# A nanobody against a hemerythrin-like protein from Chlorobiales

The target is a hemerythrin-like metal-binding protein from Chlorobiales: MGFALTPWSSDFENGIIWQDLQHRELVQAVHKLYGAIASKQDDSVIQSIIEFLHDYTKNHFDMEERYMEETHYPELLSHVERHKEFIDMLENFEAERVQSKYMANLSLCYDLNEWTLKHIRTYDRQLAIFLQNERGLAF

The starting binder is a nanobody (VHH): DVQLQESGGGLVQAGGSLRLSCAASGSISDYYKMGWWRQAPGKEREFVARIKSDGDIRLADSVKGRFTISIDSAENTLALQMNRLKPEDTAVYYCFAIGRRSYWGQGTQVTVSS

Structure prediction before any mutation:
């Protein structure tokens, strides 16, 4: 009993190598988190995946935001809003998961996955197009 | 609702200084990022500086060494100290704050005469 998480595929690649690699790692980590909760693994395993997500997300968003700032990206404010939204989702999940019901935790992981893929396909794709046009960056 | 209000703009000679202030609704420390953009007539908006809630600061290359960004928690304001001003710094300066939503003010004019 669970949710059907949309898997990573090459259709989510935006053409910037570091961004595409980091996006794949983020989606894989969210799938790993879901699997650990679904199979009721030890709290220490689940917590280690959450810590990875926090660190990796911070580094990924910092890198994207640095490029947006350096290039004066017109949509910087709205894009950073979305990054804060994800950070808040992850923090809320972490804060509530021990007290939350099993299905609620699975639902939140599903939400994290769907948010991530939508963000990659929309906001990150727009950024990738801008960066390639603005600087000819192939990454 | 206006949630950010800039002040401190004006006319100054090249080489001079100005200090811009941005008063924010709510606790200024609650915002994920705060900063400044500017827009000169006929030009696209340009990122100037930002400070994150963890204290991390980034300045545009064009203003490094001349501008300083800071938060005054006691006054609940964001400040931009602008030193050694140049005519090319002439622009409307906008304060922004990013949390769950983005906010920016109406802007304050800075004019640097040669």
């Amino acid at each position: 009993m669970g949710f059907a998480l949309t898997p990573w595929s090459s259709d989510f690649e935006n053409g910037i190598i570091w961004q595409d690699l980091q996006h794949r790692e983020l989606v894989q980590a969210v799938h790993k988190l879901y699997g650990a909760i679904a199979s009721k693994q030890d709290d220490s395993v689940i917590q280690s995946i959450i810590e990875f997500l926090h660190d990796y997300t911070k580094n990924h968003f910092d890198m994207e935001e640095r490029y947006m700032e350096e290039t004066h990206y017109p949509e910087l404010l709205s894009h950073v809003e979305r990054h804060k939204e994800f950070i808040d989702m992850l923090e809320n999940f972490e804060a509530e998961r021990v007290q939350s019901k099993y299905m609620a935790n699975l639902s939140l992981c599903y939400d994290l996955n769907e948010w991530t893929l939508k963000h990659i396909r929309t906001y990150d794709r727009q950024l990738a197009i801008f960066l390639q046009n603005e600087r000819g960056l192939a990454f | 609702d206006v949630q950010l209000q800039e002040s401190g703009g004006g006319l100054v000679q090249a080489g001079g200084s100005l200090r811009l202030s941005c008063a924010a609704s709510g606790s200024i420390s609650d915002y994920y990022k705060m900063g400044w953009w500017r827009q000169a007539p006929g030009k696209e908006r340009e990122f100037v500086a930002r400070i994150k809630s963890d204290g991390d600061i980034r300045l545009a290359d064009s203003v490094k060494g001349r501008f300083t960004i800071s938060i005054d928690s006691a006054e609940n304001t964001l400040a931009l100290q602008m030193n050694r001003l140049k005519p090319e710094d002439t622009a409307v300066y906008y304060c922004f704050a990013i949390g769950r939503r983005s906010y920016w003010g109406q802007g304050t004019q800075v004019t640097v005469s040669s």

The site is a mostly helical, acidic surface of the target, with Glu65 and Glu69 among its charged residues and Leu76, Leu77, Val80 and Ile87 offering hydrophobic contact. Numbering runs sequentially along each chain, without an antibody scheme. All structures and binding effects here are model predictions, and experiments might show something different.

## CDR contacts with the target's glutamates

The first mutant has glycine in place of Arg58 in CDR2 and aspartate in place of Ser102 in CDR3. Arg58 forms a salt bridge with target Glu69 and lies against target Arg66, while Ser102 touches target Leu77 and hydrogen-bonds to Glu81. This mutant is predicted to bind far worse than the starting design, which is kept. No reliable pose emerges. Either the lost salt bridge or the new acid beside Glu81 could be responsible.

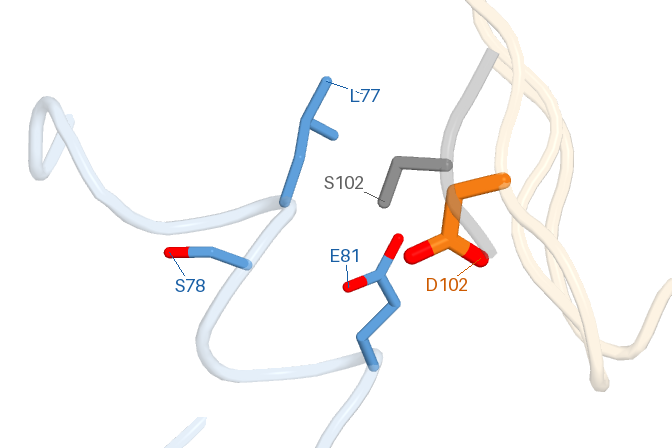
Aspartate in place of Ser102, overlaid on the earlier pose by target Leu77, Ser78 and Glu81, with the old side chain gray, the new one orange and target residues blue. Dashes in these pictures mark polar contacts in a single prediction; the description keeps to bonds found in a majority of the models.

Next come lysine in place of Arg50 in CDR2 and glutamate in place of Gly99 in CDR3. Arg50 makes a salt bridge to target Glu69, and Gly99 only grazes target Glu81 and Lys84. Together, the mutations push predicted binding sharply downward and are dropped. The model cannot place this binder with confidence, and the two effects cannot be separated.

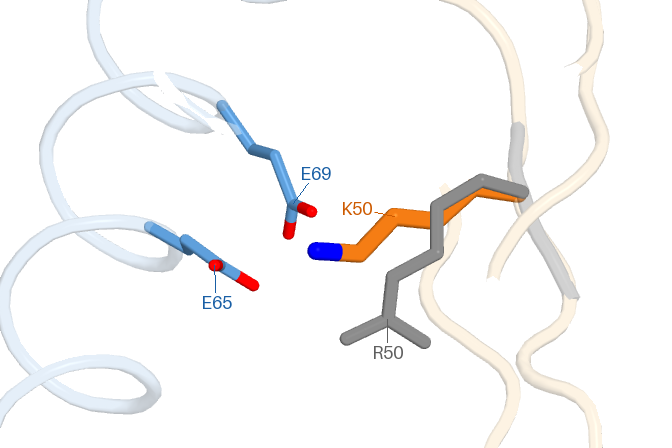
Lysine in place of Arg50, overlaid on the earlier pose by target Glu65 and Glu69.

Threonine in place of Ser102 adds a methyl group to the residue that meets target Leu77 and Glu81. The computed consequence for complex formation is a large loss, so serine stays. The pose is uncertain, but a branched side chain may fit poorly or disturb the hydrogen bonds to Glu81.

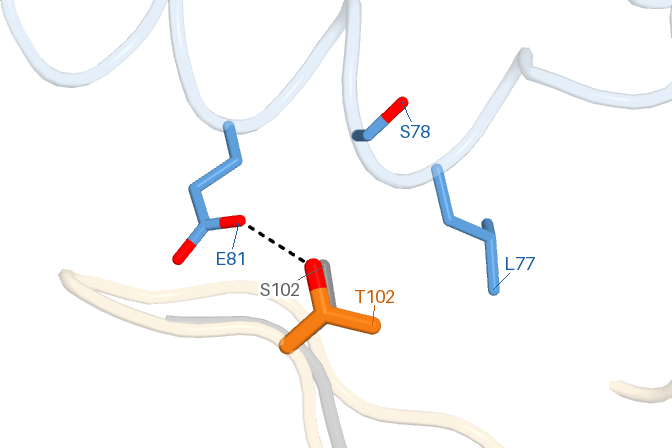
Threonine in place of Ser102, with target Leu77, Ser78 and Glu81.

Another mutant combines glutamate in place of Lys33 in CDR1 with valine in place of Ile98 in CDR3. Lys33 forms salt bridges with target Glu65 and Glu69 and touches Val80; Ile98 rests on target Leu77, Val80 and Glu81. The model says the interface is about as strong as before, and neither mutation is adopted. The pose is different, however: Glu33 hydrogen-bonds to target Tyr67, and Val98 lies against target Trp18 and Met63. The result therefore does not show that the original site tolerates the charge reversal.

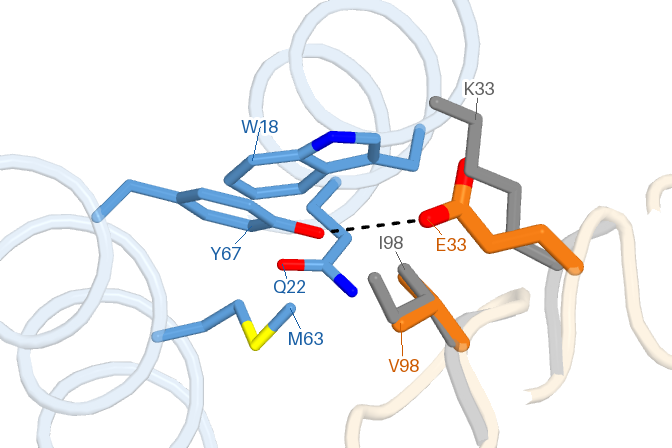
Glutamate in place of Lys33 and valine in place of Ile98, with the old binder overlaid on the new pose by target Trp18, Met63 and Tyr67.

## The hydrophobic patch and its neighbors

Isoleucine in place of Tyr32 removes a CDR1 ring that lies against target Val80, Lys84 and Ile87. By prediction, this is likely a far poorer binder than the best design so far, and it is discarded. No dependable pose results, perhaps because a short, branched chain cannot cover the same surface.

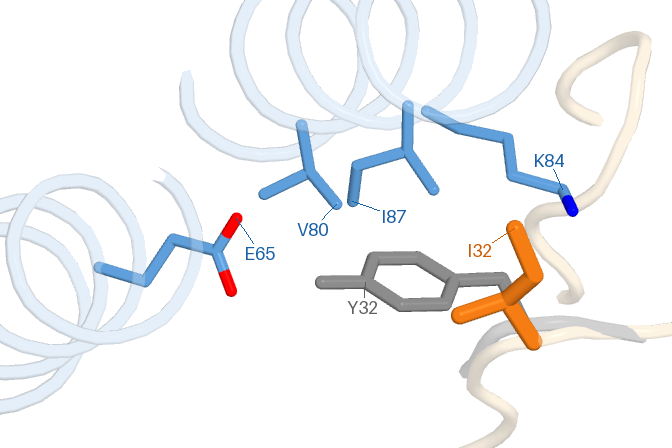
Isoleucine in place of Tyr32, overlaid on the earlier pose by target Val80, Lys84 and Ile87.

Aspartate in place of Ile98 brings a charge to the contact with target Leu77, Val80 and Glu81. This mutant is expected to bind far worse, so isoleucine remains. Its placement is unresolved, but an acid pressed against hydrophobic residues and another acid is probably costly.

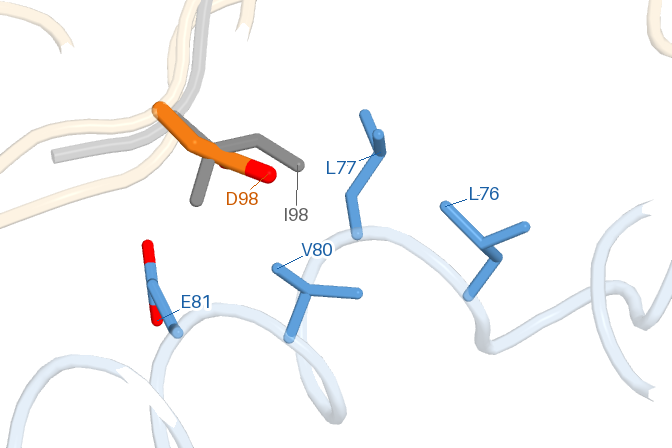
Aspartate in place of Ile98, overlaid on the earlier pose by target Leu77, Val80 and Glu81.

Leucine in place of Tyr32 offers a different aliphatic shape where the ring meets target Val80, Lys84 and Ile87. It drives modelled binding steeply down and is not kept. Again there is no trustworthy pose. Taken with the isoleucine result, this suggests that hydrophobicity alone is insufficient here.

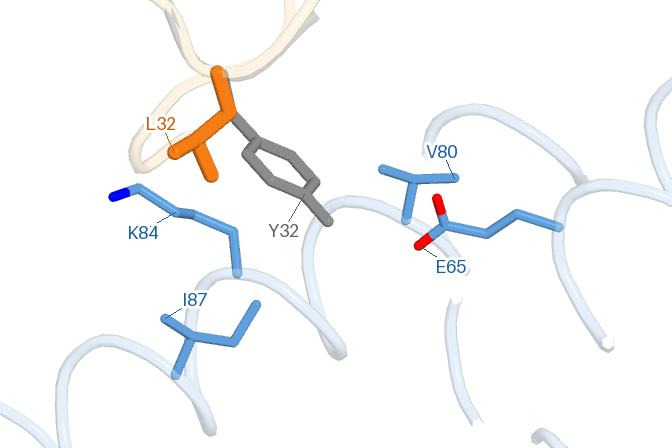
Leucine in place of Tyr32, overlaid on the earlier pose by target Val80, Lys84 and Ile87.

Lysine in place of Arg50 now accompanies threonine in place of Ser102, altering both the salt bridge to target Glu69 and the contact with target Leu77 and Glu81. The predicted effect on the complex is a large loss, and the pair is set aside. The binder finds no convincing position. Threonine alone already gives a large drop, so lysine's contribution remains unknown.

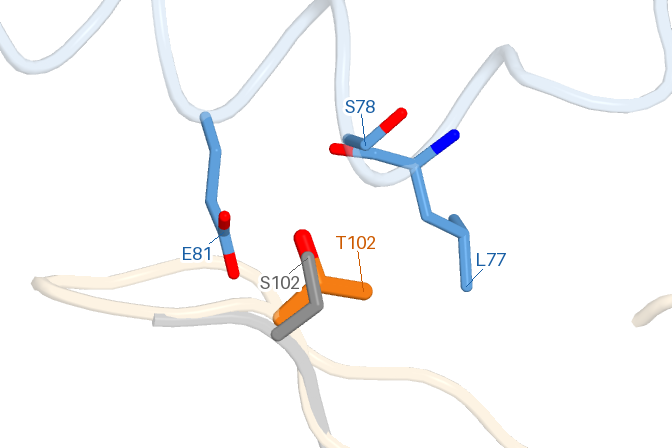
Threonine in place of Ser102, overlaid on the earlier pose by target Leu77, Ser78 and Glu81.

The next mutant carries asparagine in place of Tyr32 and isoleucine in place of Arg50. The tyrosine covers target Val80, Lys84 and Ile87, and the arginine pairs with target Glu69. According to the model, the interface weakens greatly, and the starting design stands. With no reliable pose, the missing ring and the missing charge are both plausible causes.

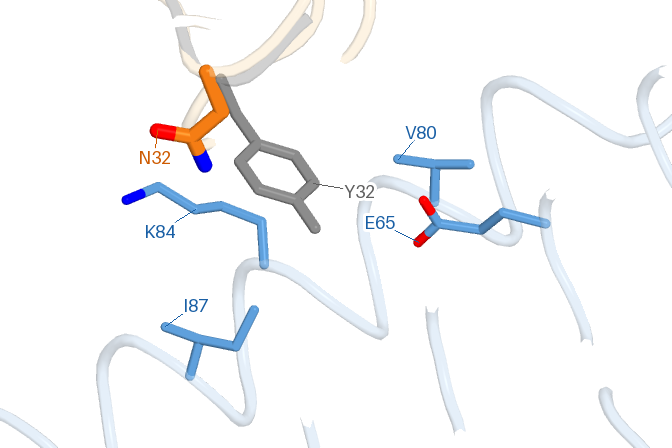
Asparagine in place of Tyr32, overlaid on the earlier pose by target Val80, Lys84 and Ile87.

## CDR3 and the edge of CDR1

Isoleucine in place of Arg101 changes a CDR3 residue that only brushes target Glu81. The mutant is predicted to be a much poorer binder than the best design so far and is dropped. Its pose is uncertain, and so faint a contact does not explain the result. Positive charge near this acidic surface may matter.

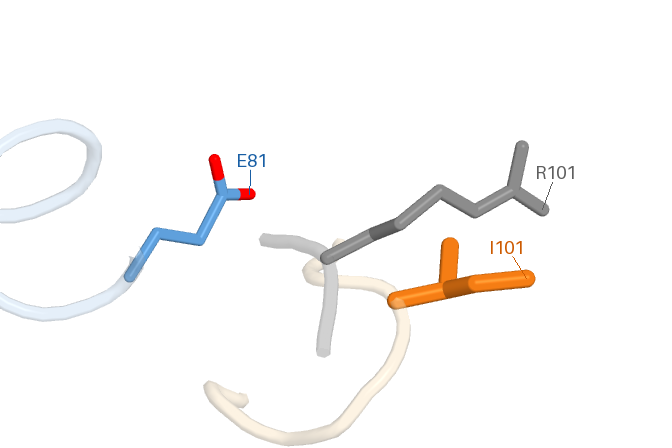
Isoleucine in place of Arg101, overlaid on the earlier pose by target Glu81.

Aspartate in place of Gly99 adds a side chain where the binder scarcely reaches target Glu81 and Lys84. This mutant is predicted to bind far better and becomes the best design so far. Asp99 lies against Lys84 and forms a salt bridge with it, although binder Ser102 loses its packing against Glu81. The gain probably comes from pairing with a positive residue on a mostly negative surface.

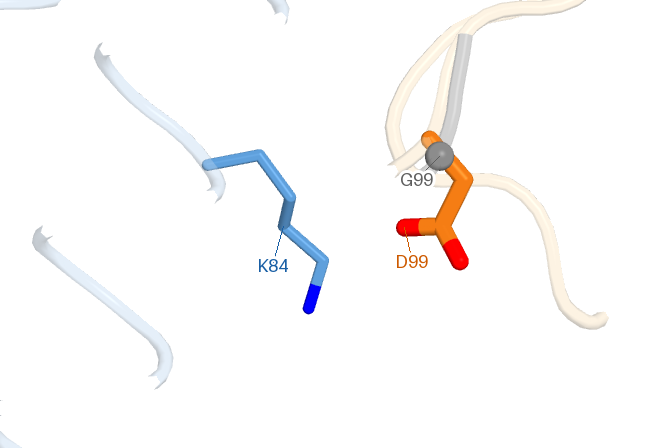
Aspartate in place of Gly99, with target Lys84.

With Asp99 carried forward, valine in place of Ile28 shortens a CDR1 residue that has no stable target contact. Computed binding hardly moves, and Ile28 is retained. Valine makes no lasting contact either, which probably explains the result, though binder Ser102 regains its packing against target Glu81.

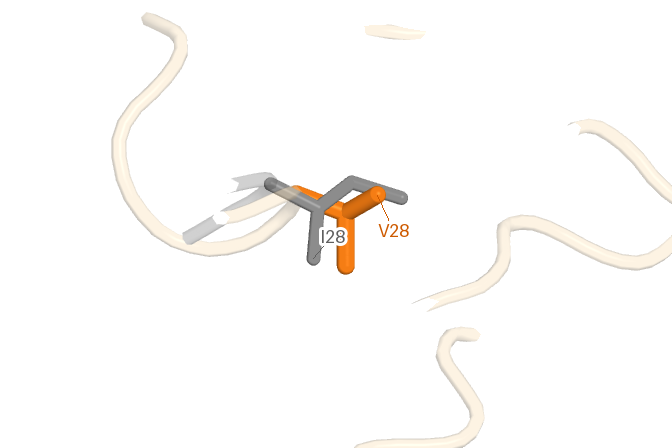
Valine in place of Ile28, with no target residue near enough to draw.

Phenylalanine in place of Tyr31 in CDR1 comes together with lysine in place of Arg101. Tyr31 has no consistent target contact, and Arg101 skims target Glu81. The modelled consequence is a gain, making this the best design so far. Phe31 still has no regular partner and Lys101 only grazes Glu81, while framework Phe47 gains packing against target His72. The mutated residues' contacts do not explain the gain, and neither can be credited alone.

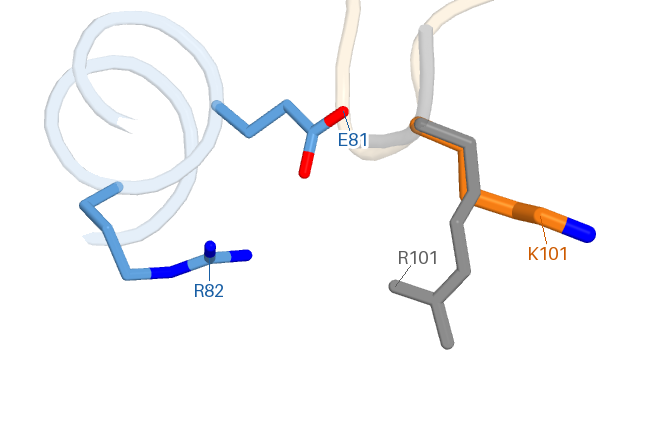
Lysine in place of Arg101, with target Glu81 and Arg82.

On that design, glutamate in place of Asp99 lengthens the acid paired with target Lys84. The model says this weakens the interface, so aspartate stays. Glu99 keeps the salt bridge, but both it and binder Arg100 lose packing against Lys84, while framework Trp37 gains contact with target Leu77. The longer acid also approaches target Asp88, so repulsion and looser packing are likely causes.

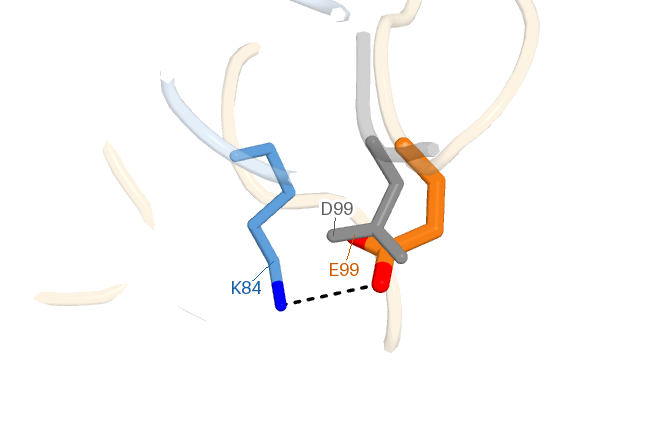
Glutamate in place of Asp99, with target Lys84.

Valine in place of Ile98, this time alone, trims the side chain resting on target Leu77, Val80 and Glu81. Predicted binding is on par with the best design so far, which is retained. Valine reaches the same residues, although binder Phe47 loses its packing against target His72. A slightly smaller hydrophobic group appears adequate.

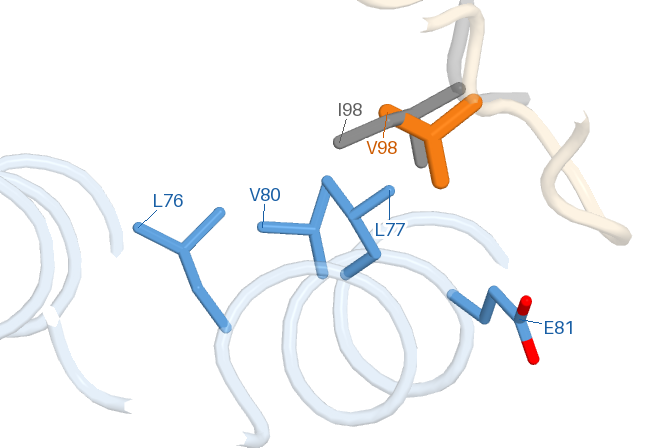
Valine in place of Ile98, with target Leu77, Val80 and Glu81.

## The whole interface

The best design overall has phenylalanine in place of Tyr31, aspartate in place of Gly99 and lysine in place of Arg101: DVQLQESGGGLVQAGGSLRLSCAASGSISDFYKMGWWRQAPGKEREFVARIKSDGDIRLADSVKGRFTISIDSAENTLALQMNRLKPEDTAVYYCFAIDRKSYWGQGTQVTVSS

It is predicted to bind far better than the start, with moderate confidence in the modelled interface.

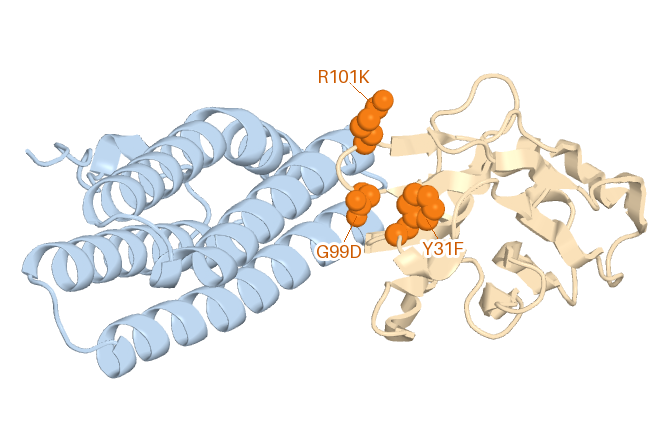
The final complex, with the target pale blue, the binder pale orange and side chains that differ from the start as orange spheres.

The predictions favor a binder that matches the target's charges locally. Binder Lys33, Arg50, Lys52 and Arg58 meet the acidic stretch of target Asp62, Glu65, Glu69 and Glu70, and binder Arg100 pairs with target Asp88, though none of these is mutated alone. Target Lys84 is best served by a short acid at binder position 99.

For packing, the predictions favor tyrosine at binder position 32 and isoleucine or valine at 98. Binder Trp37, Phe47, Phe96 and Trp104 add aromatic contacts around target His72, Leu76 and Leu77. Serine suits binder position 102, and position 101 appears to need a positive side chain, with lysine and Phe31 favored as a pair. The changes predicted to be worth avoiding are isoleucine or leucine at 32, aspartate at 98, lengthening the acid at 99, isoleucine at 101 and threonine at 102.